The target was a bAvd-like domain-containing protein from Eubacterium, possibly just one domain of the full protein. Its binding site was a mostly helical surface, built from segments near both ends of the chain and a little of the middle.

Target sequence: MTESRTLQKIKDMIAYANKALLHFPKIERGGMVQEIKQSMYHLLRLCIQCDQKFYKKNTLQEMSTEKEYIQSLIGIAANRDHKYLDMKKYEIWSNYLVEIGKLIGARMRAESKKS

Starting antibody Fv, with heavy-chain (VH) and light-chain (VL) variable domains: VH: EVKLHQSGAELVNPGASVKISCKAPGYLFLAISVEWVKQRPGHGLEWIGEIRSFSRGTNYNEKFKDKATFTADTSSNTAYMQLSSLTSDDSAVYYCAKGDLDYWGQGTTVTVSS VL: DIELTQSPSSMYASLGERVTITCKASQDDIVLFNWFQQKPGKSPKTLIYHADRLADGVPSRFSGSGSGQDYSLIISSLEFEDMGIYYCLQDSYNSFTFGGGTKLELK

In silico complex, binder last:
């Protein structure tokens, strides 16, 4: 079965993110690092469910929320006080999330018009 | 203004190969997919496929799977498409574009002589 | 294997005329529809995304409509600068398919 472009992009983001997360302090391994990883893996599972479902609206909405949550977490990580992400890494990761968000949004609009 | 820049025109012999480059300025190359599109003179646009710059994962239009090969070099922020076993049917303008087709390269004309 | 049938393949229209270009998809599982304009010697440019949303910098005389299998691009009042070739595009989740194009000429 061919993977959706949305799924492929999420997997690419996770691969990038895993490299960026290596530079977070040890104290965050069970904190922010774990939370970000869990959220990204949840987004991945939601996308797989979405690609297999006939009715996709609720799953797409959950994906949109999860994507925004990841965006919020990396914003906190890049915050002036924490600086767990430098601005270059933050911008690269944010661009993945922007592209994923565009793909989710396009699918939500198409799904809404069918309903 | 950040735009995709393609390599220059190519005049090549039948049976040869050609490699077209597509450069994206800046570090954002890691976060994009590069789409490749063919336009024959007087014909429409055909999607050839895409490469995700960071992972180098590819999707090919089945029609072009034996014709085109995509690669990417993250150190130079450049994606490449190699066209093999060229025939006159491969004479076209080839475009690269960002994954949502918002930004297009200027096009690379390939002319297969004889 | 989604096909896009774009109509007409070419047309002549007068300044100020309302122009309609259509695309019909062979299936209705389309994720989104976009419209592009290509002027002579230039790369394609996005006009309409998501079937009915105007891209930045595109004049308000352009509009898009449609859903399911039937989509239209409308130019409410043709201007001289609107000459060129128009393409529809579908994104069917793992591939792109272009329509055959519509060459728009003033006369």
């Amino acid at each position: 079965m061919t993977e959706s472009r949305t799924l492929q992009k999420i997997k690419d983001m996770i691969a990038y993110a895993n490299k960026a997360l290596l530079h977070f302090p040890k104290i965050e391994r069970g904190g922010m690092v774990q939370e970000i990883k869990q959220s990204m893996y949840h987004l991945l599972r939601l996308c797989i469910q979405c690609d297999q479902k006939f009715y996709k609206k609720n799953t797409l909405q959950e994906m949109s929320t999860e994507k925004e949550y990841i965006q919020s977490l990396i914003g906190i990580a890049a915050n002036r006080d924490h600086k767990y992400l430098d601005m270059k890494k933050y911008e690269i990761w944010s661009n993945y999330l922007v592209e994923i968000g565009k793909l989710i949004g396009a699918r939500m609009r198409a799904e809404s018009k069918k309903s | 203004e950040v735009k995709l820049h393609q390599s220059g025109a190519e005049l090549v012999n039948p049976g040869a190969s050609v490699k077209i480059s597509c450069k994206a300025p800046g570090y954002l190359f890691l976060a994009i997919s590069v789409e490749w599109v063919k336009q024959r003179p007087g014909h429409g646009l055909e999607w050839i496929g895409e490469i995700r710059s960071f992972s180098r994962g590819t999707n090919y239009n089945e029609k072009f799977k034996d014709k085109a090969t995509f690669t990417a070099d993250t150190s130079s922020n450049t994606a490449y498409m190699q066209l093999s076993s060229l025939t006159s049917d491969d004479s076209a303008v080839y475009y690269c574009a960002k994954g949502d087709l918002d930004y297009w390269g200027q096009g690379t004309t390939v002319t297969v002589s004889s | 294997d989604i096909e896009l049938t774009q109509s007409p393949s070419s047309m002549y229209a007068s300044l100020g005329e309302r122009v309609t270009i259509t695309c019909k998809a062979s299936q209705d599982d389309i994720v989104l529809f976009n419209w592009f304009q290509q002027k002579p010697g230039k790369s394609p440019k996005t006009l309409i995304y998501h079937a009915d949303r105007l891209a930045d910098g595109v004049p308000s005389r352009f509009s898009g409509s449609g859903s399911g299998q039937d989509y239209s691009l409308i130019i409410s009042s043709l201007e001289f600068e609107d000459m060129g070739i128009y393409y529809c595009l579908q994104d069917s989740y793992n591939s792109f398919t272009f329509g055959g194009g519509t060459k728009l000429e003033l006369k």

Residues are numbered sequentially along each chain, not by a standard antibody scheme. All structures and binding outcomes here were computed, and none was measured in an assay. Each variant was compared with the parent sequence, meaning the best design up to that point.

In the starting model, the heavy chain lay across target residues R5 to K19 and K88 to K102. Light-chain CDR-L3 met the target's N-terminus, while CDR-L1 and CDR-L2 faced the stretch from target A106 to K113.

The first variant carried heavy-chain R52->D, in CDR-H2. Predicted affinity fell sharply. The arginine had rested against target Q8 and D12, with a hydrogen bond to the former and a salt bridge to the latter. The variant gave no reliable pose, so its contacts could not be read. Aspartate is much shorter and would bring a negative charge toward target D12, probably replacing attraction with repulsion.

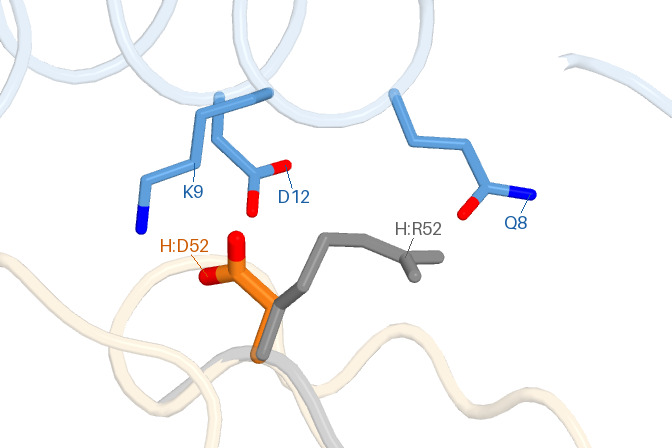
Heavy-chain R52->D overlaid on the parent pose near target Q8, K9 and D12, with the old side chain in gray, the new one in orange and target residues in blue. Here and below, any dashes link polar atoms that lie close in one sampled model; the text counts only contacts that most of the models share.

Heavy-chain I32->H and S55->Y were tried together, and predicted binding was greatly reduced. I32, in CDR-H1, had only grazed target K9, while S55, in CDR-H2, had hydrogen bonded to target D12. The model could not place this variant with confidence. A tyrosine ring may have been too large for the serine's position, but the histidine could also have been responsible.

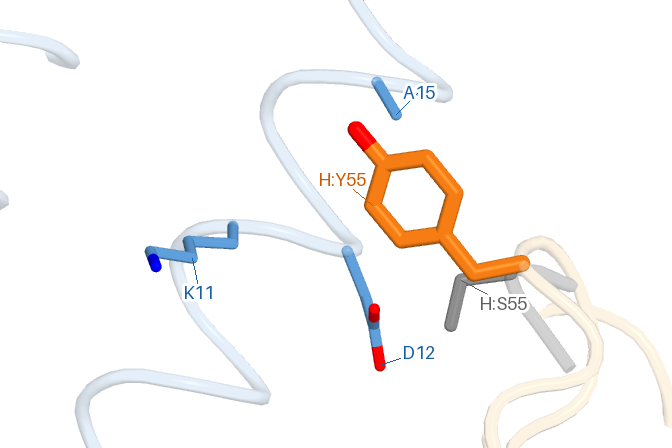
Heavy-chain S55->Y with target K11, D12 and A15.

Pairing heavy-chain S55->R with G99->F was computed to be strongly unfavorable. In the parent sequence, S55 bonded to target D12, and the backbone of G99, in CDR-H3, hydrogen bonded to target R5. No dependable pose emerged. Arginine might seem a natural partner for aspartate, but it needs room, and replacing glycine with phenylalanine both adds bulk and restricts the backbone. Either edit could have disturbed the fit.

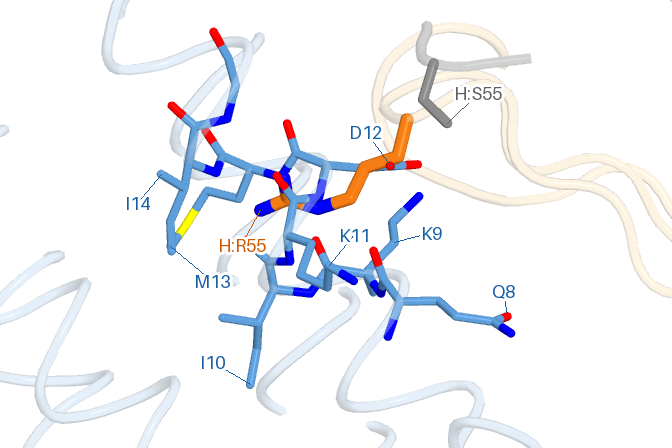
Heavy-chain S55->R overlaid on the parent pose, beside the target stretch from Q8 to A15.

With heavy-chain S33->Y, in CDR-H1, predicted affinity was lower. The serine had made only marginal contact with target K9, and the variant's placement was uncertain. A lightly engaged residue does not always mark a space to fill: tyrosine may have crowded the target helix or neighboring antibody side chains.

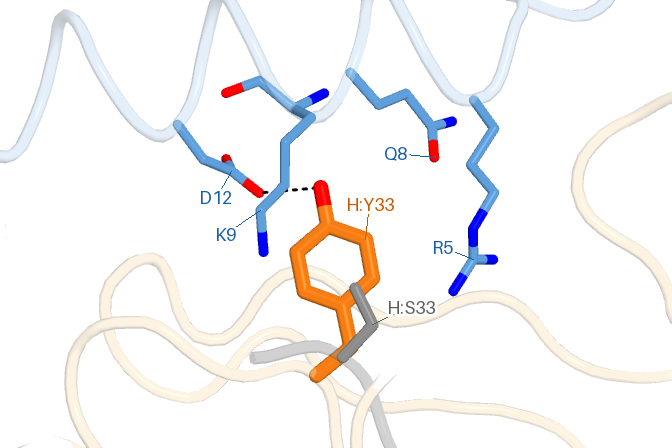
Heavy-chain S33->Y with target R5, Q8, K9 and D12.

Heavy-chain L28->I, also in CDR-H1, was predicted to be damaging. The leucine had leaned on target N95, and the isoleucine variant had no well-defined pose. The two residues are alike in size and hydrophobicity, but isoleucine branches closer to the backbone. That may have altered the loop's fit, although the contacts offered no firm explanation.

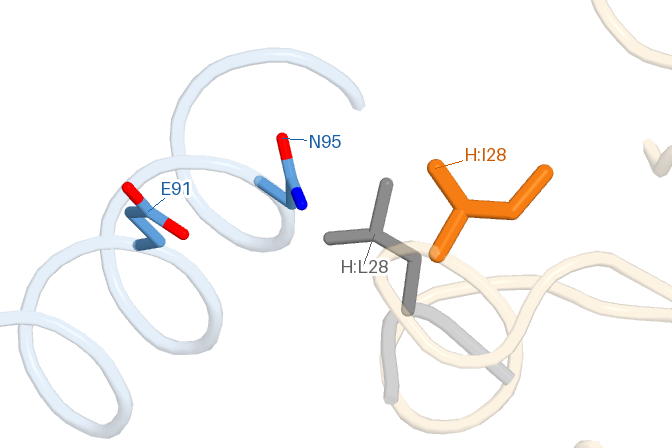
Heavy-chain L28->I with target E91 and N95.

The next variant combined heavy-chain S55->D with light-chain R53->N, and its predicted affinity was much lower. Heavy-chain S55 had bonded to target D12. Light-chain R53, in CDR-L2, had lain against target R109 despite their shared positive charge. No trustworthy pose was found. The pair would remove one like-charge pairing while possibly creating another, between the new aspartate and target D12, but their effects could not be separated.

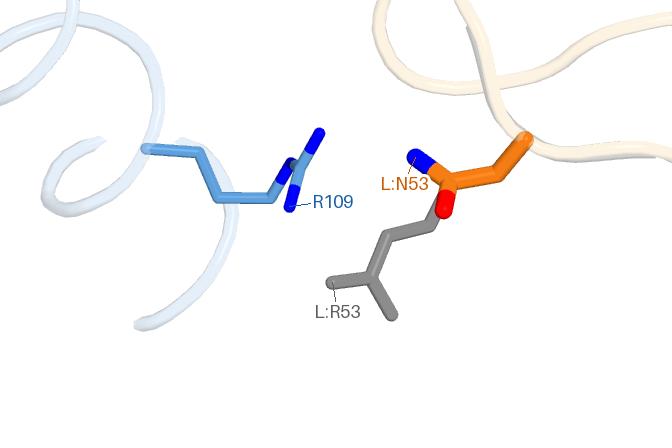
Light-chain R53->N overlaid on the parent pose beside target R109.

Light-chain V31->D, in CDR-L1, was computed to be favorable. Valine had offered target R107 only a nonpolar surface. Aspartate kept contact with that arginine and added a salt bridge, which plausibly suited a target segment rich in basic residues. Elsewhere, the backbone of light-chain G66 gained a hydrogen bond to target K113, while heavy-chain K98 lost both its salt bridge to target E99 and its proximity to the like-charged target K102. This variant became the parent sequence.

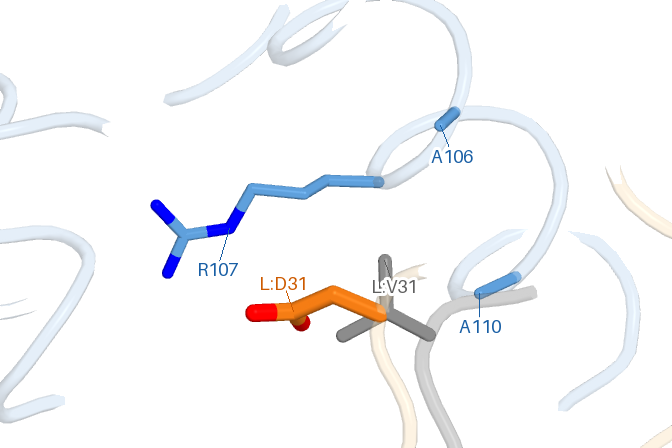
Light-chain V31->D with target A106, R107 and A110.

When heavy-chain R52->D was combined with light-chain Y93->S, predicted affinity dropped steeply. Heavy-chain R52 had still engaged target Q8 and D12. Light-chain Y93, in CDR-L3, had covered target T2, E3 and S4, hydrogen bonding to the backbone of T2 and pairing its own backbone with that of target R5. The variant's pose was unresolved. Serine would cover far less surface, but R52->D had been very unfavorable alone, so little could be learned about the light-chain edit.

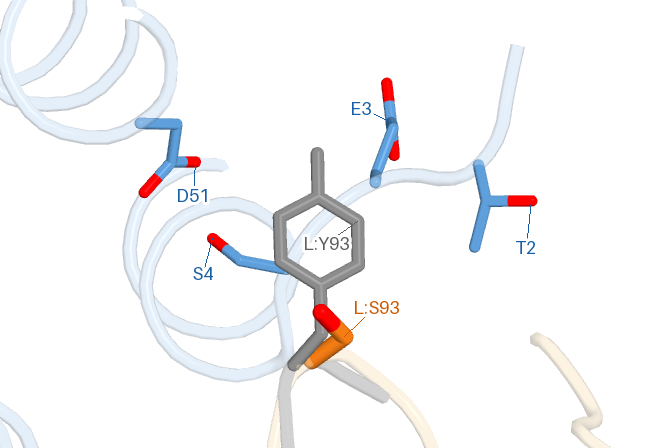
Light-chain Y93->S overlaid on the parent pose near target T2, E3, S4 and D51.

Heavy-chain L28->F together with S55->F was predicted to be highly damaging. In this parent sequence, L28 sat against target E91 and I92, and S55 retained its bond to target D12. The model settled on no clear arrangement. Both edits put rigid rings in place of smaller side chains, so crowding was plausible at either position.

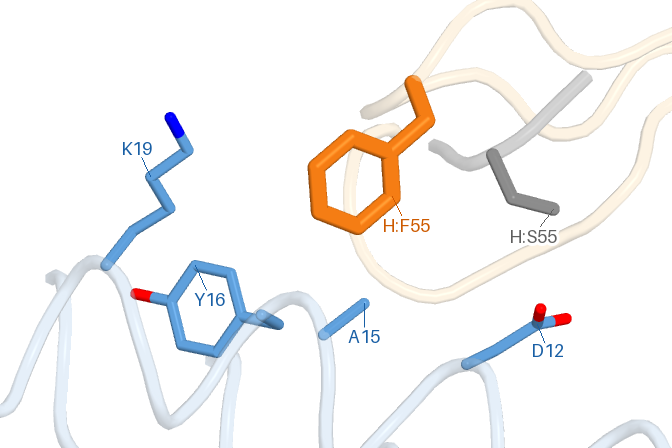
Heavy-chain S55->F with target D12, A15, Y16 and K19.

For heavy-chain R52->D with light-chain N94->T, predicted binding was severely reduced. Light-chain N94, in CDR-L3, had touched target T2, and heavy-chain R52 had held target Q8 and D12. Again there was no reliable pose. Losing the arginine's salt bridge and facing target D12 with an acid could account for the result, leaving the threonine's effect unknown.

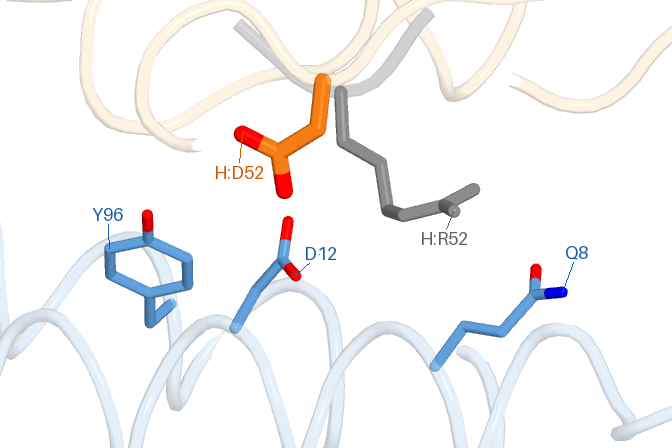
Heavy-chain R52->D overlaid on the parent pose near target Q8, D12 and Y96.

Heavy-chain A31->Q and D102->K gave a much lower predicted affinity. A31, in CDR-H1, had nestled against target N95 and Y96, with a backbone hydrogen bond to target K9. Heavy-chain D102, in CDR-H3, had just reached target K102. The variant could not be positioned reliably. Glutamine may have overfilled the alanine's niche, and the charge reversal would have set lysine near lysine. Neither effect was isolated.

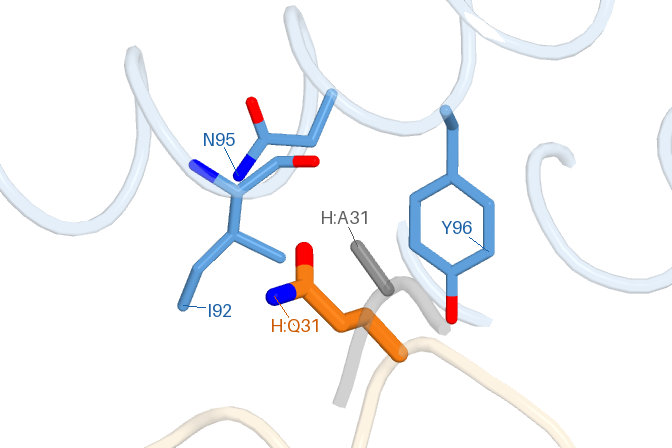
Heavy-chain A31->Q with target I92, N95 and Y96.

A variant with heavy-chain A31->M and light-chain L32->V was computed to be very unfavorable. Heavy-chain A31 had the same target partners as before, and light-chain L32, in CDR-L1, had rested on target A106. The new pose was too uncertain to interpret. Both edits kept nonpolar character but changed size: methionine may have been too long for its space, or valine too short to reach the helix.

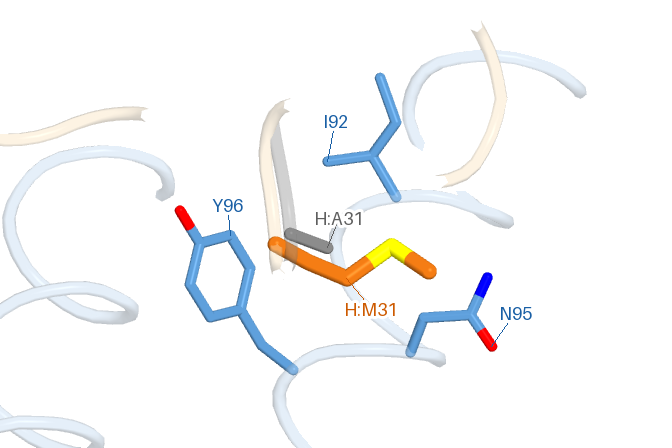
Heavy-chain A31->M with target I92, N95 and Y96.

Light-chain R53->N was then paired with light-chain Y93->F. Predicted affinity rose. The asparagine made no persistent target contact, ending the arginine's like-charge encounter with target R109. Phenylalanine gave up the hydrogen bond to the backbone of target T2, but it still covered target T2, E3 and S4, kept the backbone bond to R5, and also touched D51. Light-chain L32 lost contact with target A106, light-chain G66 lost its bond to target K113, and heavy-chain D100 moved away from the like-charged target E99.

Relieving repulsion while keeping the ring was a plausible explanation, though neither edit could be credited alone. The result also cast suspicion on heavy-chain S55->D as the cause of the earlier predicted loss alongside R53->N. Both light-chain edits were carried forward.

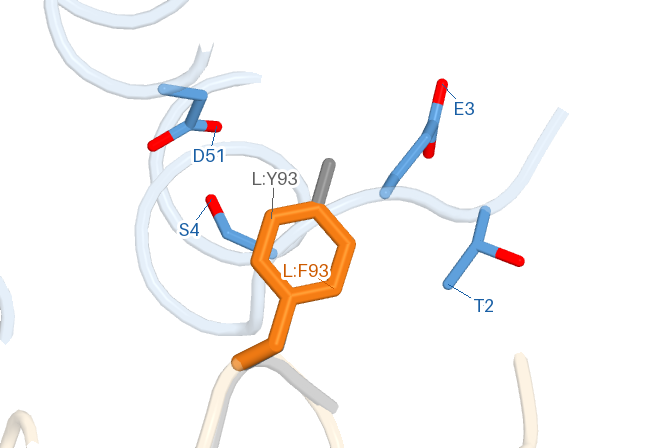
Light-chain Y93->F with target T2, E3, S4 and D51.

With light-chain I30->E and S92->F, predicted binding was improved. I30, in CDR-L1, had only brushed target A110. Glutamate lay against target R107 and formed a salt bridge with it, although it also approached the acidic target D51. Light-chain D31 gave up target R107 and bridged to R109 instead, so the adjacent acids now served different arginines. Position 92, in CDR-L3, had no lasting target contact before or after, leaving its role unexplained. Heavy-chain A31 gained contact with target I92, heavy-chain E35 lost its salt bridge to target R5, and heavy-chain D100 again neared target E99. Broader pairing with the basic helix may have outweighed these costs, and the two edits joined the parent sequence.

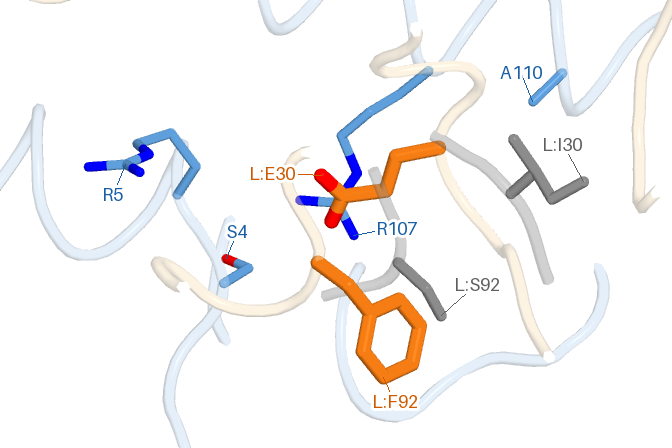
Light-chain I30->E and S92->F with target S4, R5, R107 and A110.

Heavy-chain A31->K with light-chain F93->L was predicted to be severely damaging. Alanine had contacted target I92 and Y96, whereas lysine contacted I92 and N95. Leucine kept only target T2 from the ring's T2, E3 and S4 patch. Heavy-chain Y27 also lost its contacts with target K88 and E91, including the hydrogen bond to E91, while light-chain D31 gained a salt bridge to target K113. A displaced CDR-H1 and thinner coverage of the target's N-terminus could both have contributed.

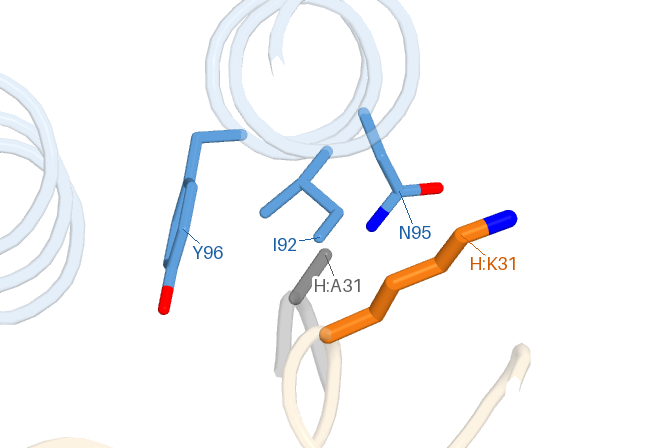
Heavy-chain A31->K with target I92, N95 and Y96.

Predicted affinity for the variant carrying heavy-chain F54->L and light-chain F93->N was far lower. Heavy-chain F54, in CDR-H2, had spanned target A15, Y16 and K19, but leucine reached only Y16. The light-chain asparagine retained only target T2, and heavy-chain Y27 again left target K88 and E91. New polar contacts appeared, from heavy-chain K98 to target E99, light-chain D31 to target K113, and light-chain H50 to the backbone of target K102. They apparently did not make up for the surface lost with the two rings.

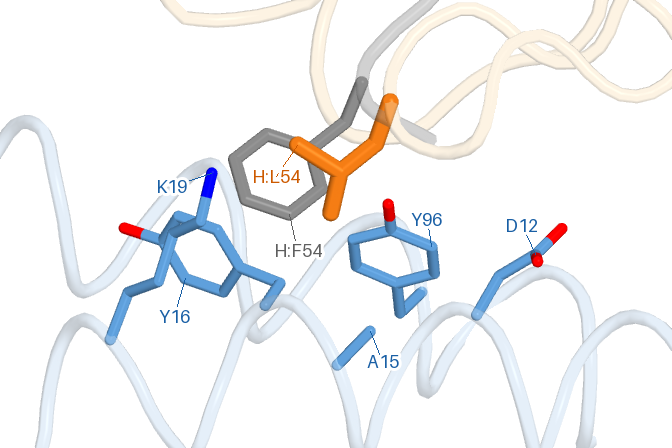
Heavy-chain F54->L with target D12, A15, Y16, K19 and Y96.

Heavy-chain L30->T, in CDR-H1, made predicted affinity fall sharply. Like leucine, threonine touched target I92 and made a backbone hydrogen bond to target Y96, and it added contact with target Y16. Heavy-chain K98 gained a bridge to target E99, and light-chain G66 a bond to target K113. The local contacts therefore did not explain the result. Heavy-chain Y27 once more lost target K88 and E91, suggesting that leucine helped seat the loop, although the same loss had accompanied unrelated edits.

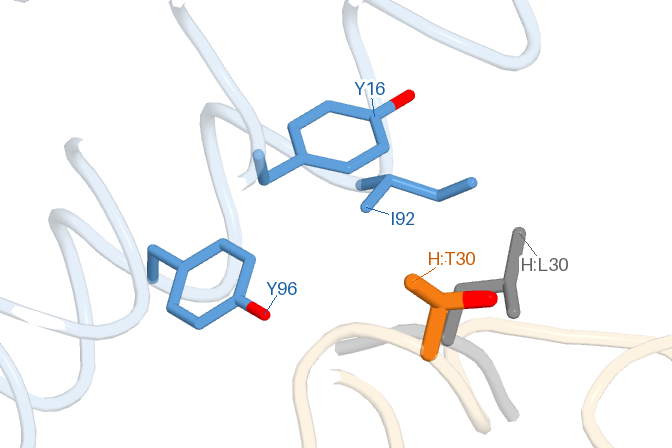
Heavy-chain L30->T with target Y16, I92 and Y96.

Heavy-chain S55->T and light-chain N94->V were together predicted to be advantageous. Threonine lost the serine's hydrogen bond to target D12 and only skimmed target D12 and A15. That bond was thus dispensable here, and size or charge seemed a likelier problem for the earlier replacements at this position. Light-chain N94 had touched target R5 and Q8, with hydrogen bonds to R5 and the backbone of E3. Valine instead lay against target E3 and Q8 and bonded to E3 backbone to backbone, perhaps because its branched shape favors an extended chain.

Heavy-chain E35 regained its bridge to target R5, and light-chain E30 gained one to target K56 while moving clear of target D51. Light-chain D31 lost its bridge to target R109, and light-chain D52 stopped lying against that arginine. The predicted gain could not be assigned to either edit, and both were kept.

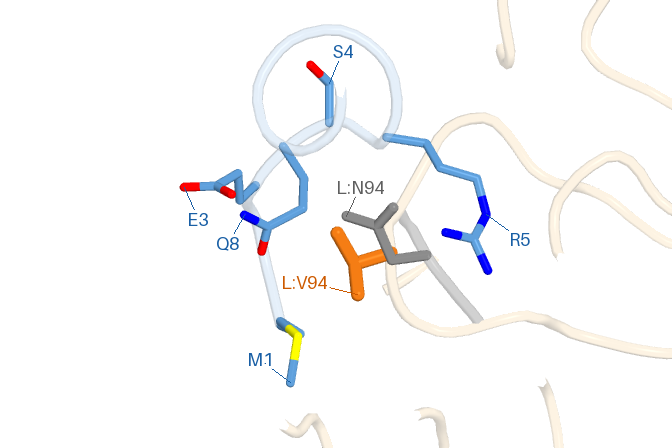
Light-chain N94->V with target M1, E3, S4, R5 and Q8.

That variant was the best design overall, with a confidently modelled interface and a much higher predicted affinity than the start. It carried heavy-chain S55->T and light-chain I30->E, V31->D, R53->N, S92->F, Y93->F and N94->V.

Final sequence: VH: EVKLHQSGAELVNPGASVKISCKAPGYLFLAISVEWVKQRPGHGLEWIGEIRSFTRGTNYNEKFKDKATFTADTSSNTAYMQLSSLTSDDSAVYYCAKGDLDYWGQGTTVTVSS VL: DIELTQSPSSMYASLGERVTITCKASQDDEDLFNWFQQKPGKSPKTLIYHADNLADGVPSRFSGSGSGQDYSLIISSLEFEDMGIYYCLQDFFVSFTFGGGTKLELK

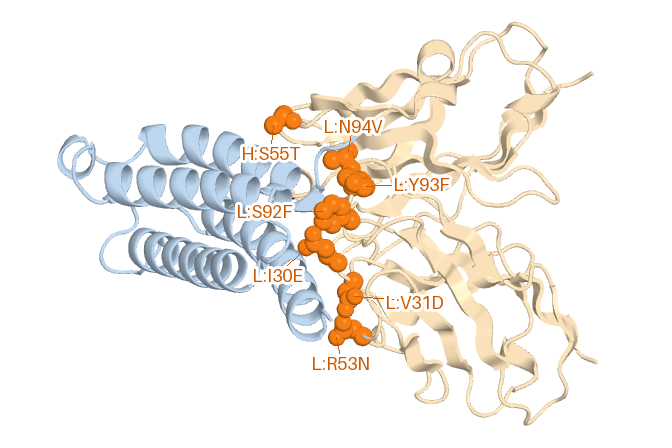
The whole final complex, with the target in pale blue, the antibody in pale orange and the side chains that differ from the start as orange spheres.

The predictions favored acidic side chains facing the target's basic residues. In the final model, light-chain E30 bridged to target K56 and R107, light-chain D31 and D52 to target K113, and heavy-chain E35 and E50 to target R5. Neutral asparagine at light-chain 53 avoided a clash of positive charges. Target D12 called for the opposite charge, supplied by heavy-chain R52.

The favored designs also kept well-fitted nonpolar and aromatic surfaces: heavy-chain Y27, L28, L30 and A31 around target I92, heavy-chain F54 across target A15, Y16 and K19, and light-chain L32 against target L103 and R107. At the target's N-terminus, light-chain F92, F93, V94 and F96 provided cover, with F92 and V94 adding backbone hydrogen bonds.

The clearest things to avoid, judging by single edits, were aspartate at heavy-chain 52, tyrosine at heavy-chain 33, isoleucine at heavy-chain 28 and threonine at heavy-chain 30. On the weaker evidence of paired edits, the predictions also favored keeping heavy-chain 31 small, heavy-chain 55 small and uncharged, and aromatic rings at heavy-chain 54 and light-chain 93.